# Reshaping a minibinder against a Vibrio PrtN family protein

The target was a pyocin activator PrtN family protein from Vibrio, possibly just one domain of it.

Target sequence: MSSFSKRVIENKNRKLDISRLTITHHLLMVQFSNRVVISIEEIADTYLGMSAATAKRRAKSGDLPFPVFKMGESAKSPFVVHVDDLASYIDFKCKQAESLWRDFQ

Starting design, an 82-residue minibinder: SFESLRRLLHHVASHIYEKVSPKKKKRALRLIKRVENVPSGDYKEAREIVKKLMKVAKKEAPPHYEFLKYVLEYVEEQIANN

Predicted starting complex, target first:
């Protein structure tokens, strides 16, 4: 089993880390019907501020701010992000924004 | 940590309160108060609160009901690991 193939299998089998459930997890999971993996196309506008086409291109080139992977083996399979990683990214952006806001008070 | 769980439960219970009919709002509000008052580390009381929140949410707030299944799993793990 190659390192690449092993990593793909691990991502597909990666379970929700229930020890790290947060308010952001709650909001995301309610928004996305409690899915553990979420398509990049679904989050492009709201969380990345780009078109679905741009998000797909950046996913393919590794230029998104979190790890992405394909659920299926085909070229048509969509890129997805694990909800733990999306939640971490959102929390990071919130922390950045809070820091900037405090600097302007 | 238990305080992280308390904050999460308070948040979820508040969303359930906003979604449910007036008939169920009193039950949700009582559960919010129980979350606020559960002794730190009392995962057995937290489990009972989660189960009751699930009953309140099942018909009128299904996405919150489904999320609470994960919270219940977490709480059960904490009880088992004591």
């Amino acid at each position: 089993m190659s390192s690449f193939s092993k990593r793909v299998i691990e991502n597909k089998n990666r379970k929700l880390d229930i020890s790290r459930l947060t308010i952001t997890h709650h909001l995301l999971m309610v928004q996305f019907s409690n899915r553990v993996v979420i398509s990049i196309e679904e989050i492009a506008d709201t969380y990345l501020g780009m078109s679905a086409a741009t998000a797909k291109r950046r996913a393919k080139s590794g230029d998104l701010p979190f790890p992405v992977f394909k659920m299926g083996e085909s070229a048509k399979s969509p890129f997805v992000v694990h909800v733990d990683d999306l939640a971490s990214y959102i929390d990071f952006k919130c922390k950045q924004a809070e820091s900037l806001w405090r600097d302007f008070q | 940590s238990f305080e992280s769980l308390r904050r999460l439960l308070h948040h979820v219970a508040s969303h359930i309160y906003e979604k449910v009919s007036p008939k169920k709002k009193k039950r949700a509000l009582r559960l919010i108060k129980r979350v606020e008052n559960v002794p730190s580390g009392d995962y057995k009381e937290a489990r009972e609160i989660v189960k009751k929140l699930m009953k309140v949410a099942k018909k009128e707030a299904p996405p919150h009901y489904e999320f609470l299944k994960y919270v219940l799993e977490y709480v059960e793990e904490q009880i088992a690991n004591n």

All structures and binding changes described here are computed predictions, not experimental observations.

The binder rested on the target through helices 1 and 4. From helix 1, Leu8 packed against target Leu21, Thr22 and Ile23, while His11, Val12 and His15 gathered around target His26. From helix 4, Pro63 and His64 met target Val30, Phe67 lay across target Leu21, His25, His26 and Met29, and Tyr70, Glu73, Tyr74 and Glu77 surrounded Ile18 in a target loop.

Each candidate was made from, and compared with, the best design so far, called the parent.

## 1. Positions 7 and 77

With valine in place of Arg7 and phenylalanine in place of Glu77, predicted affinity fell sharply. Arg7, on helix 1, had only grazed target Ile23, while Glu77, on helix 4, had packed against target Ile18. Both mutations traded charge for hydrophobic surface, but without a reliable pose neither could be singled out.

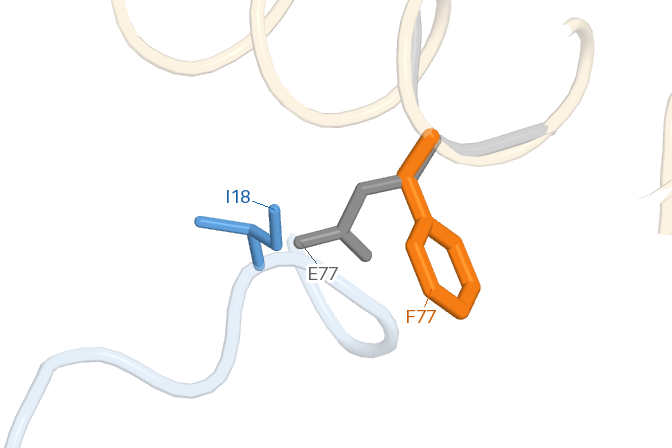
Phenylalanine (orange) in place of Glu77 (gray) near target Ile18 (blue), overlaid on the parent's pose. These views use one predicted model apiece and draw its polar contacts as dashes; some don't hold up in repeat predictions, and the text doesn't count them.

## 2. Positions 8, 15, 70 and 77

Asparagine in place of Leu8, serine in place of His15, glycine in place of Tyr70 and aspartate in place of Glu77 were together predicted to be very harmful. The binder could not be placed with confidence. Leu8 had covered a largely nonpolar patch, and Tyr70 had spanned target Leu16, Ile18 and Met29, so lost hydrophobic packing was a plausible cause.

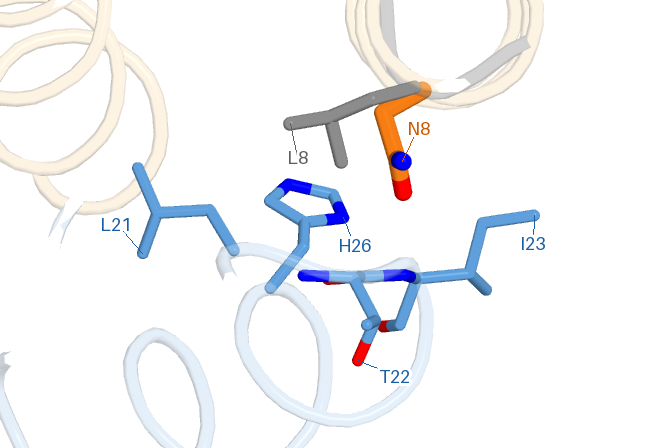
Asparagine in place of Leu8, overlaid on the parent's pose beside target Leu21, Thr22 and Ile23.

## 3. Positions 8, 66, 70 and 77

This candidate carried alanine in place of Leu8, serine in place of Glu66, histidine in place of Tyr70 and glutamine in place of Glu77, and was predicted to bind far worse. Its pose was uncertain. Glu66 had merely brushed target Asn34, so suspicion fell more on the smaller side chains at 8 and 70, on opposite binding helices.

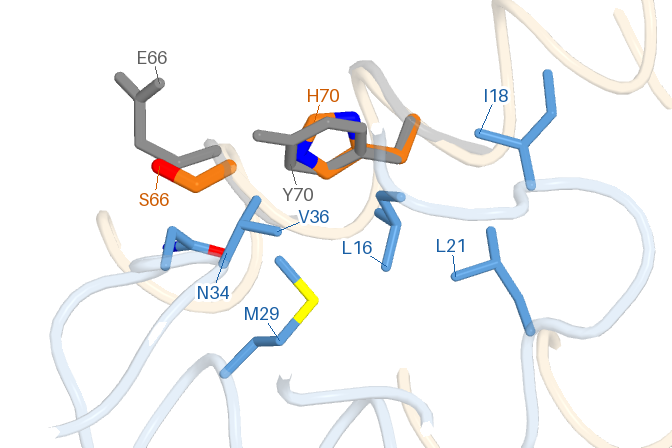
Histidine in place of Tyr70 and serine in place of Glu66, overlaid on the parent's pose near target Leu16, Met29 and Asn34.

## 4. Positions 8, 15, 67 and 73

Predicted affinity decreased steeply with serine in place of Leu8, tyrosine in place of His15, leucine in place of Phe67 and aspartate in place of Glu73. No dependable complex emerged. Leucine is hydrophobic but lacks the flat ring that Phe67 had laid against the target's helix, which may have mattered alongside the loss of Leu8.

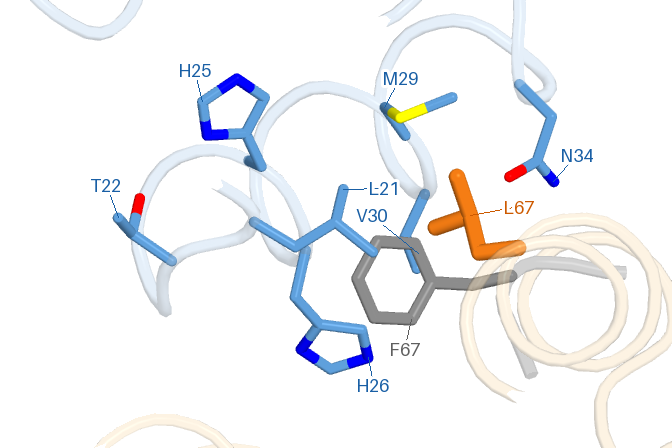
Leucine in place of Phe67, overlaid on the parent's pose against target Leu21, His25, His26 and Met29.

## 5. Positions 12, 66, 70 and 73

Leucine in place of Val12, threonine in place of Glu66, phenylalanine in place of Tyr70 and tyrosine in place of Glu73 made a candidate far inferior by the score. Extra bulk beside target His26 and Ile18 might have crowded the interface, and position 70 lost its hydroxyl. With no trustworthy pose, these remained guesses.

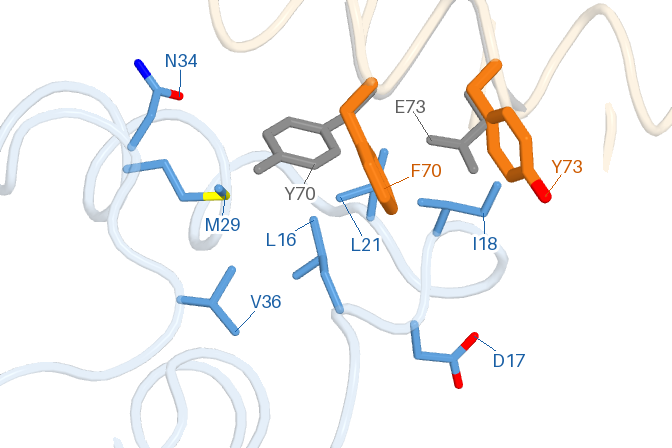
Phenylalanine in place of Tyr70 and tyrosine in place of Glu73, overlaid on the parent's pose near target Leu16, Ile18 and Met29.

## 6. Positions 66, 67, 71 and 73

Helix 4 received aspartate in place of Glu66, lysine in place of Phe67, methionine in place of Val71 and alanine in place of Glu73, and predicted affinity fell a long way. The docking was unresolved. Val71 had only skimmed target Leu21. The likelier liability was lysine, a charge where a ring had packed between target Leu21 and Met29.

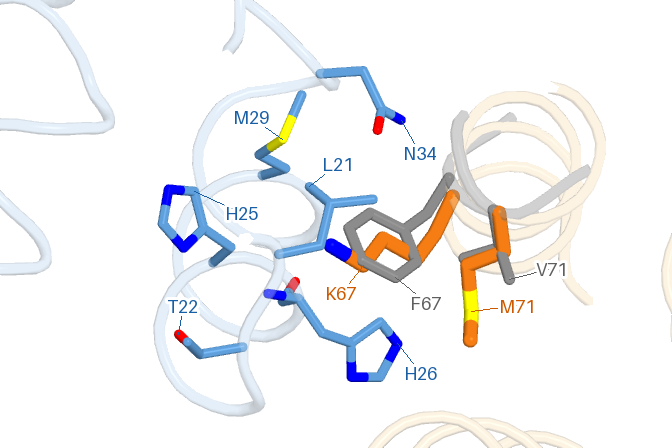
Lysine in place of Phe67 and methionine in place of Val71, overlaid on the parent's pose near target Leu21, His26 and Met29.

## 7. Position 11

Glutamine in place of His11 was predicted to be very harmful. The histidine, on helix 1, had packed against target Ile23 and His26 and hydrogen-bonded to the latter. Glutamine can also form hydrogen bonds, but it gave no reliable pose here, perhaps because this arrangement of the interface depended on the ring's packing.

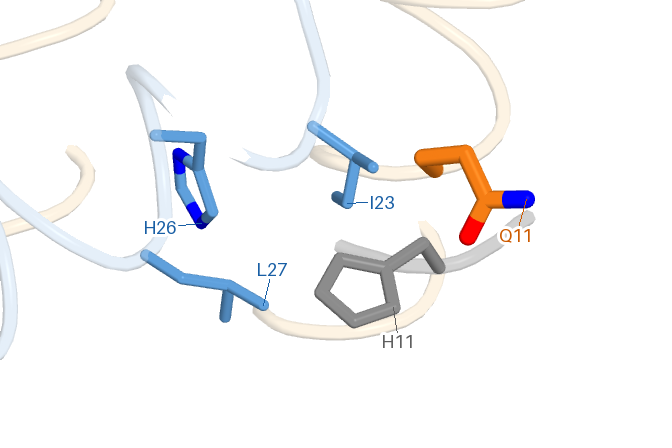
Glutamine in place of His11, with target Ile23, His26 and Leu27.

## 8. Positions 67, 70, 73 and 77

With histidine in place of Phe67, leucine in place of Tyr70 and lysine in place of both Glu73 and Glu77, the binder was predicted to bind much worse. Its placement was doubtful. Helix 4 had faced target Leu16, Ile18, Leu21 and Met29, a greasy surface that may have been poorly served by smaller, more polar or positively charged partners.

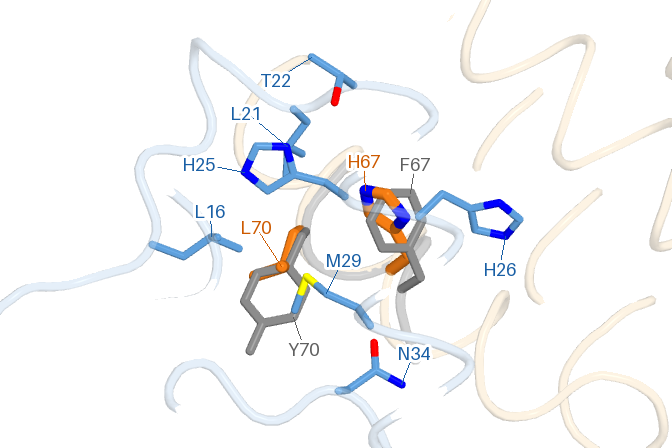
Histidine in place of Phe67 and leucine in place of Tyr70, overlaid on the parent's pose near target Leu16, Leu21 and Met29.

## 9. Positions 7 and 63

Glutamate in place of Arg7 and lysine in place of Pro63 decreased predicted affinity, though less severely than the earlier mutations. The pose was again uncertain. Pro63 had packed on target Val30 and made a backbone hydrogen bond to target Asn34. Its rigidity may have steadied the start of helix 4, although the charge reversal at 7 could also have contributed.

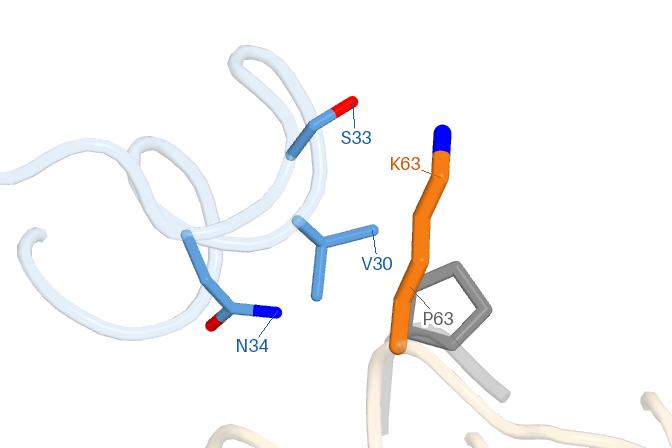
Lysine in place of Pro63, with target Val30, Ser33 and Asn34.

## 10. Positions 8, 11, 12 and 77

Phenylalanine in place of both Leu8 and His11, glycine in place of Val12 and alanine in place of Glu77 proved far inferior by the score. No convincing complex was found. Phenylalanine could not offer His11's side-chain hydrogen bond to target His26, and glycine both removed a packing side chain and may have loosened helix 1.

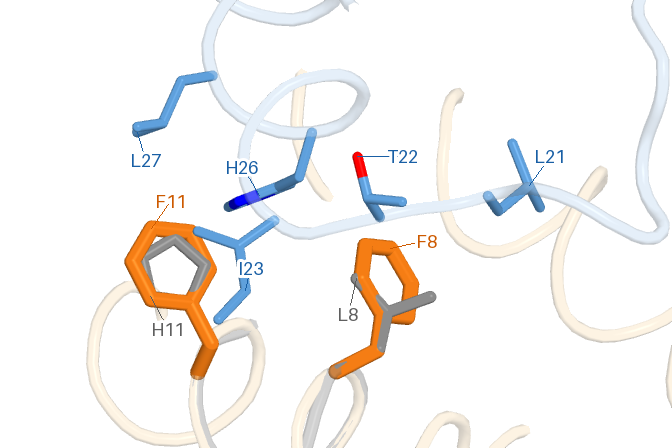
Phenylalanine in place of Leu8 and His11, overlaid on the parent's pose near target Leu21, Ile23 and His26.

## 11. Positions 12, 71, 74 and 77

Predicted affinity fell heavily with asparagine in place of Val12, phenylalanine in place of Val71, valine in place of Tyr74 and serine in place of Glu77. Tyr74 had reached target Ile18 and Ser19, a distance valine might not span, while the ring at 71 might have crowded target Leu21. No pose was firm enough to check either idea.

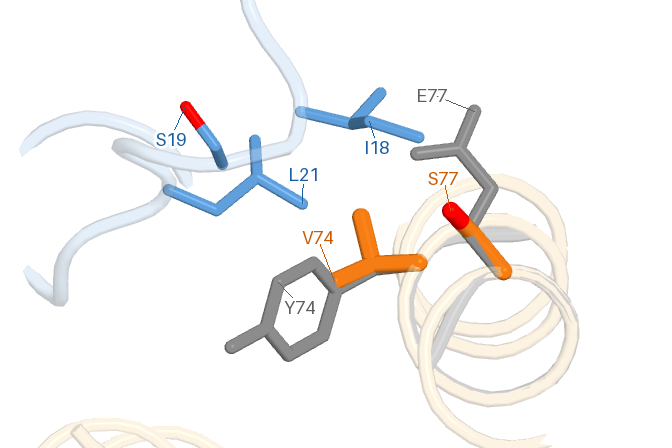
Valine in place of Tyr74 and serine in place of Glu77, overlaid on the parent's pose near target Ile18, Ser19 and Leu21.

## 12. Positions 58 and 64

Glutamate in place of Lys58 and serine in place of His64 raised predicted affinity, and this candidate became the parent. Position 58, on helix 3, made no steady target contact before or after. Ser64 kept the hydrogen bond to target His26 but gave up packing on target Val30.

The binder also shifted. Its Leu5, His11 and His15 gained target Ile18, Leu27 and Val30, respectively. It lost Pro63's backbone bond to target Asn34, Glu73's contact with target Ile18 and Tyr74's with target Ser19. The smaller serine may have let the helices settle differently, but its effect was not separated from that of Glu58.

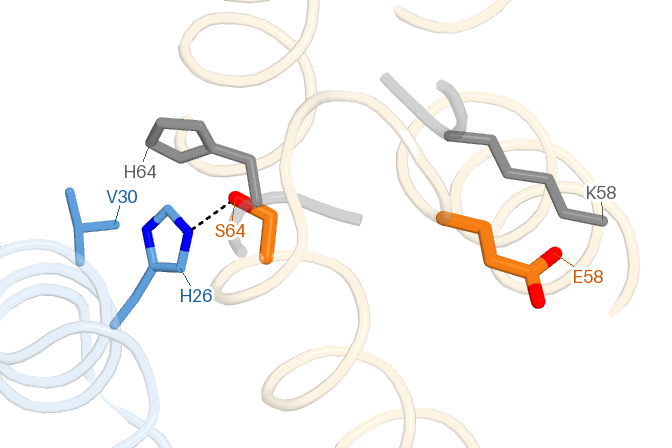
Serine in place of His64 and glutamate in place of Lys58, with target His26 and Val30.

## 13. Positions 11, 27, 39 and 77

Glutamine in place of His11, glutamate in place of Arg27, lysine in place of Pro39 and phenylalanine in place of Glu77 were jointly predicted to be helpful, and all were carried forward. Binder positions 27 and 39, in helix 2 and a loop, stayed clear of the target. Gln11 kept the hydrogen bond to target His26 and the packing on target Ile23 and Leu27, though it no longer packed on His26.

Where Glu77 had grazed target Lys15 and Leu16, Phe77 packed against Ile9, Asn11, Arg14 and Leu16 on the target's strands, a surface whose aliphatic parts could suit a ring. Binder Tyr70, Tyr74 and Asn81 gained target Arg20, Ile9 and Asn11, respectively, while binder Leu5, Tyr70 and Tyr74 lost target Ile18, Leu21 and Asp17.

Phe77 offered an attractive explanation, but was never isolated. Both it and Gln11 had appeared in unfavorable candidates, 1 and 7, suggesting that their value depended on the shifted pose or their companion mutations.

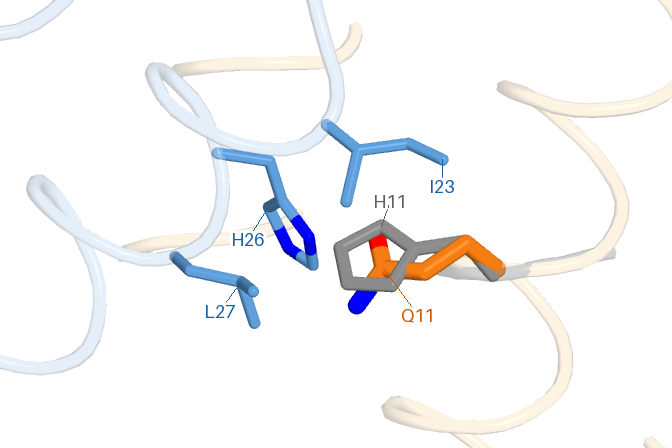
Glutamine in place of His11, beside target Ile23, His26 and Leu27.

## 14. Position 29

With lysine in place of Leu29, predicted affinity increased, making this the new parent. Neither side chain at this helix 2 site made steady contact with the target. Binder Phe77 added packing on target Lys15, but the contacts did not explain how the mutation acted, and its effect was presumably indirect.

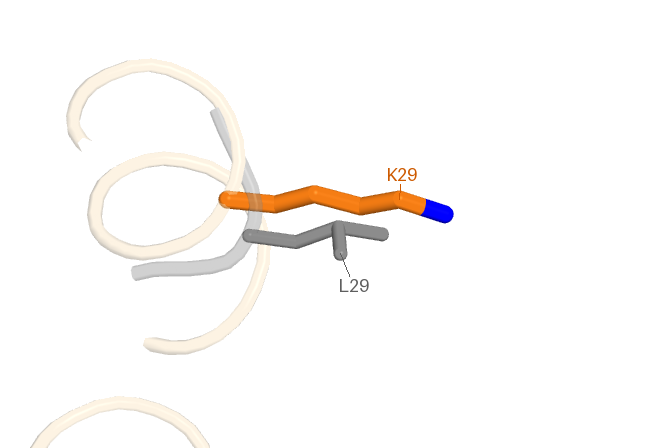
Lysine in place of binder Leu29, with no target residue close enough to draw.

## 15. Positions 24 and 47

The candidate with leucine in place of Lys24 and glutamate in place of Arg47 was predicted to bind worse. These sites, on helices 2 and 3, had no lasting target contacts in either design, so the interface offered no explanation. Removing two positive side chains might have affected the binder's fold or overall electrostatics.

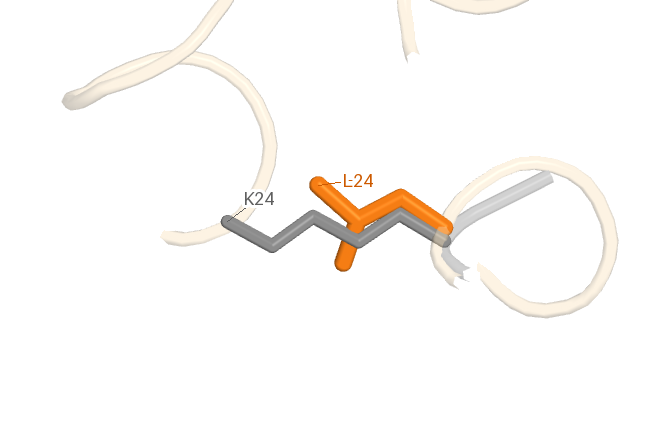
Leucine in place of Lys24, with no target residue close enough to draw.

## 16. Positions 7 and 15

Valine in place of both Arg7 and His15 left predicted affinity about level, and the parent was retained. On helix 1, Val7 grazed target Ile23, where arginine had made no steady contact. Val15 kept histidine's packing on target His26 but not on Val30. Both sites seemed tolerant in this parent.

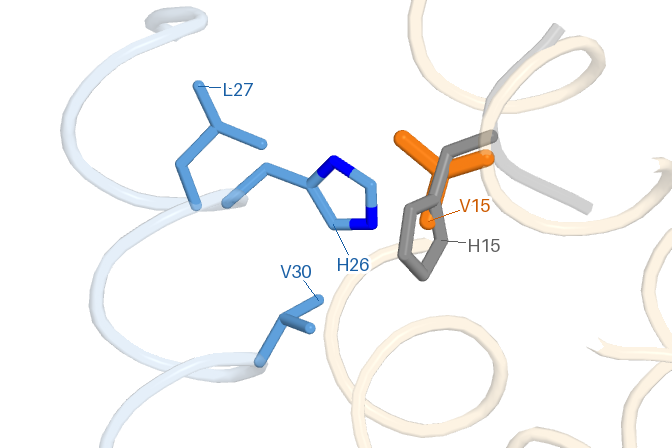
Valine in place of His15, with target His26, Leu27 and Val30.

## 17. Positions 4 and 15

Asparagine in place of Ser4, together with valine in place of His15, was predicted to be harmless but was not adopted. Position 4, early in helix 1, stayed out of steady contact. Val15 again packed only on target His26, suggesting that the Val30 contact was dispensable.

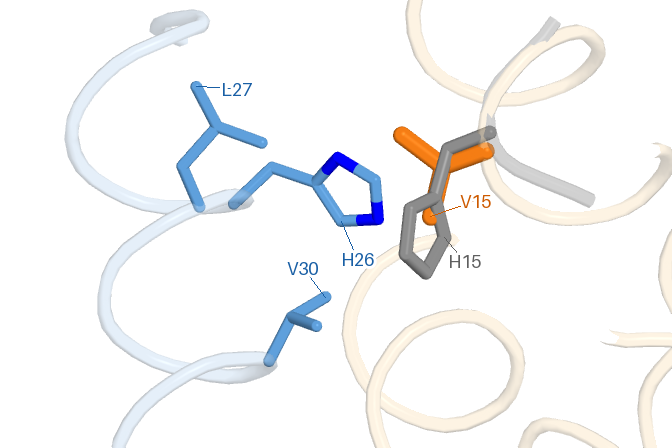
Valine in place of His15 in the Asn4 candidate, with target His26, Leu27 and Val30.

## 18. Position 15

On its own, valine in place of His15 left predicted affinity essentially unchanged, so the parent stood. This time valine packed on both target His26 and Val30, and binder Pro63 gained target Ser33. Modest packing, without histidine's ring or polarity, appeared sufficient here.

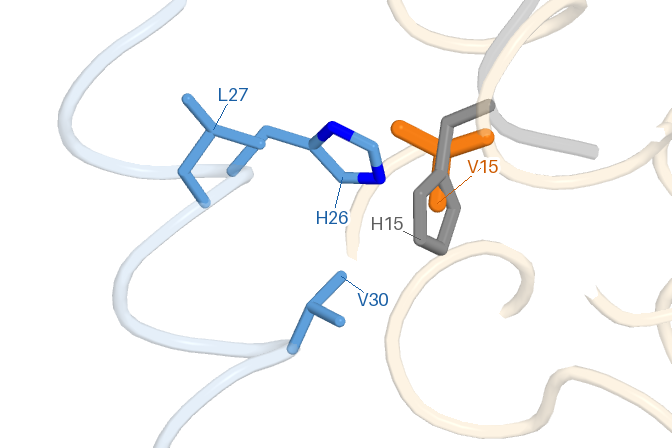
Valine alone in place of His15, with target His26, Leu27 and Val30.

## 19. Positions 62, 64, 70 and 77

Histidine in place of Pro62, leucine in place of Ser64, isoleucine in place of Tyr70 and tryptophan in place of Phe77 decreased predicted affinity drastically. No reliable pose remained. Pro62 had only brushed target Asn34, but Ser64 and Tyr70 had hydrogen-bonded to target His26 and Arg20, which their aliphatic replacements could not do. Tryptophan may also have been too large for the strand site.

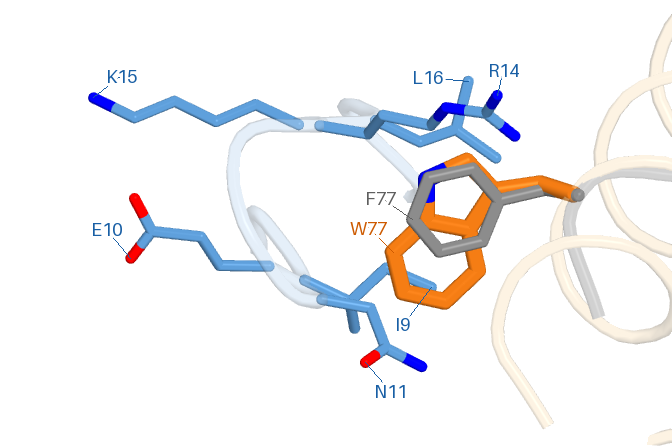
Tryptophan in place of Phe77, overlaid on the parent's pose near target Ile9, Asn11, Arg14 and Leu16.

## The resulting design and what the target favored

Candidate 14 was the best overall, with a confidently modelled interface and predicted binding far better than the start. It carried seven mutations: Gln11, Glu27, Lys29, Lys39, Glu58, Ser64 and Phe77.

Final sequence: SFESLRRLLHQVASHIYEKVSPKKKKEAKRLIKRVENVKSGDYKEAREIVKKLMKVAEKEAPPSYEFLKYVLEYVEFQIANN

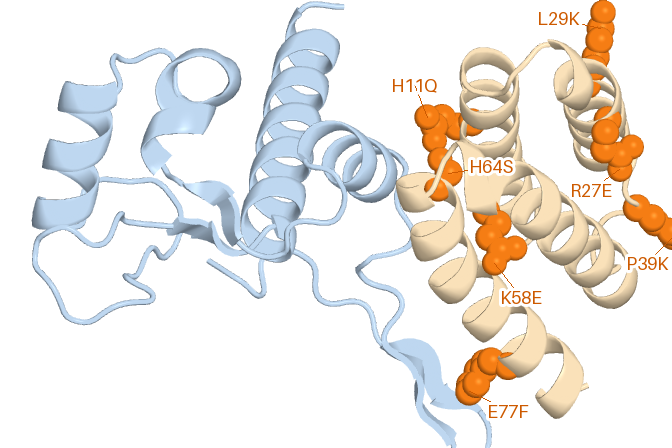
The final complex, with the target pale blue, the binder pale orange and the side chains that differ from the start as orange spheres.

The predictions favored a binder that enclosed target His26, with glutamine at 11 and a small serine at 64 as hydrogen-bond partners, and Val12 and Phe67 packing around it. Position 15 accepted histidine or valine. Leu8 covered target Leu21 to Ile23, and Pro63 sat against target Met29, Val30 and Asn34.

Along helix 4, they favored a row of aromatics: Phe67 on the target's helix, Tyr70 packing on target Met29 and hydrogen-bonding to target Arg20, Tyr74 against target Ile9, Leu16, Ile18 and Leu21, and Phe77 on the strands.

They argued against shrinking Leu8, stripping those rings, putting charge at 67 or giving up the hydrogen bonds, although most of that evidence came from combined mutations. Sites away from the interface also affected predicted affinity, and a mutation disfavored in one parent could belong to a better design in another.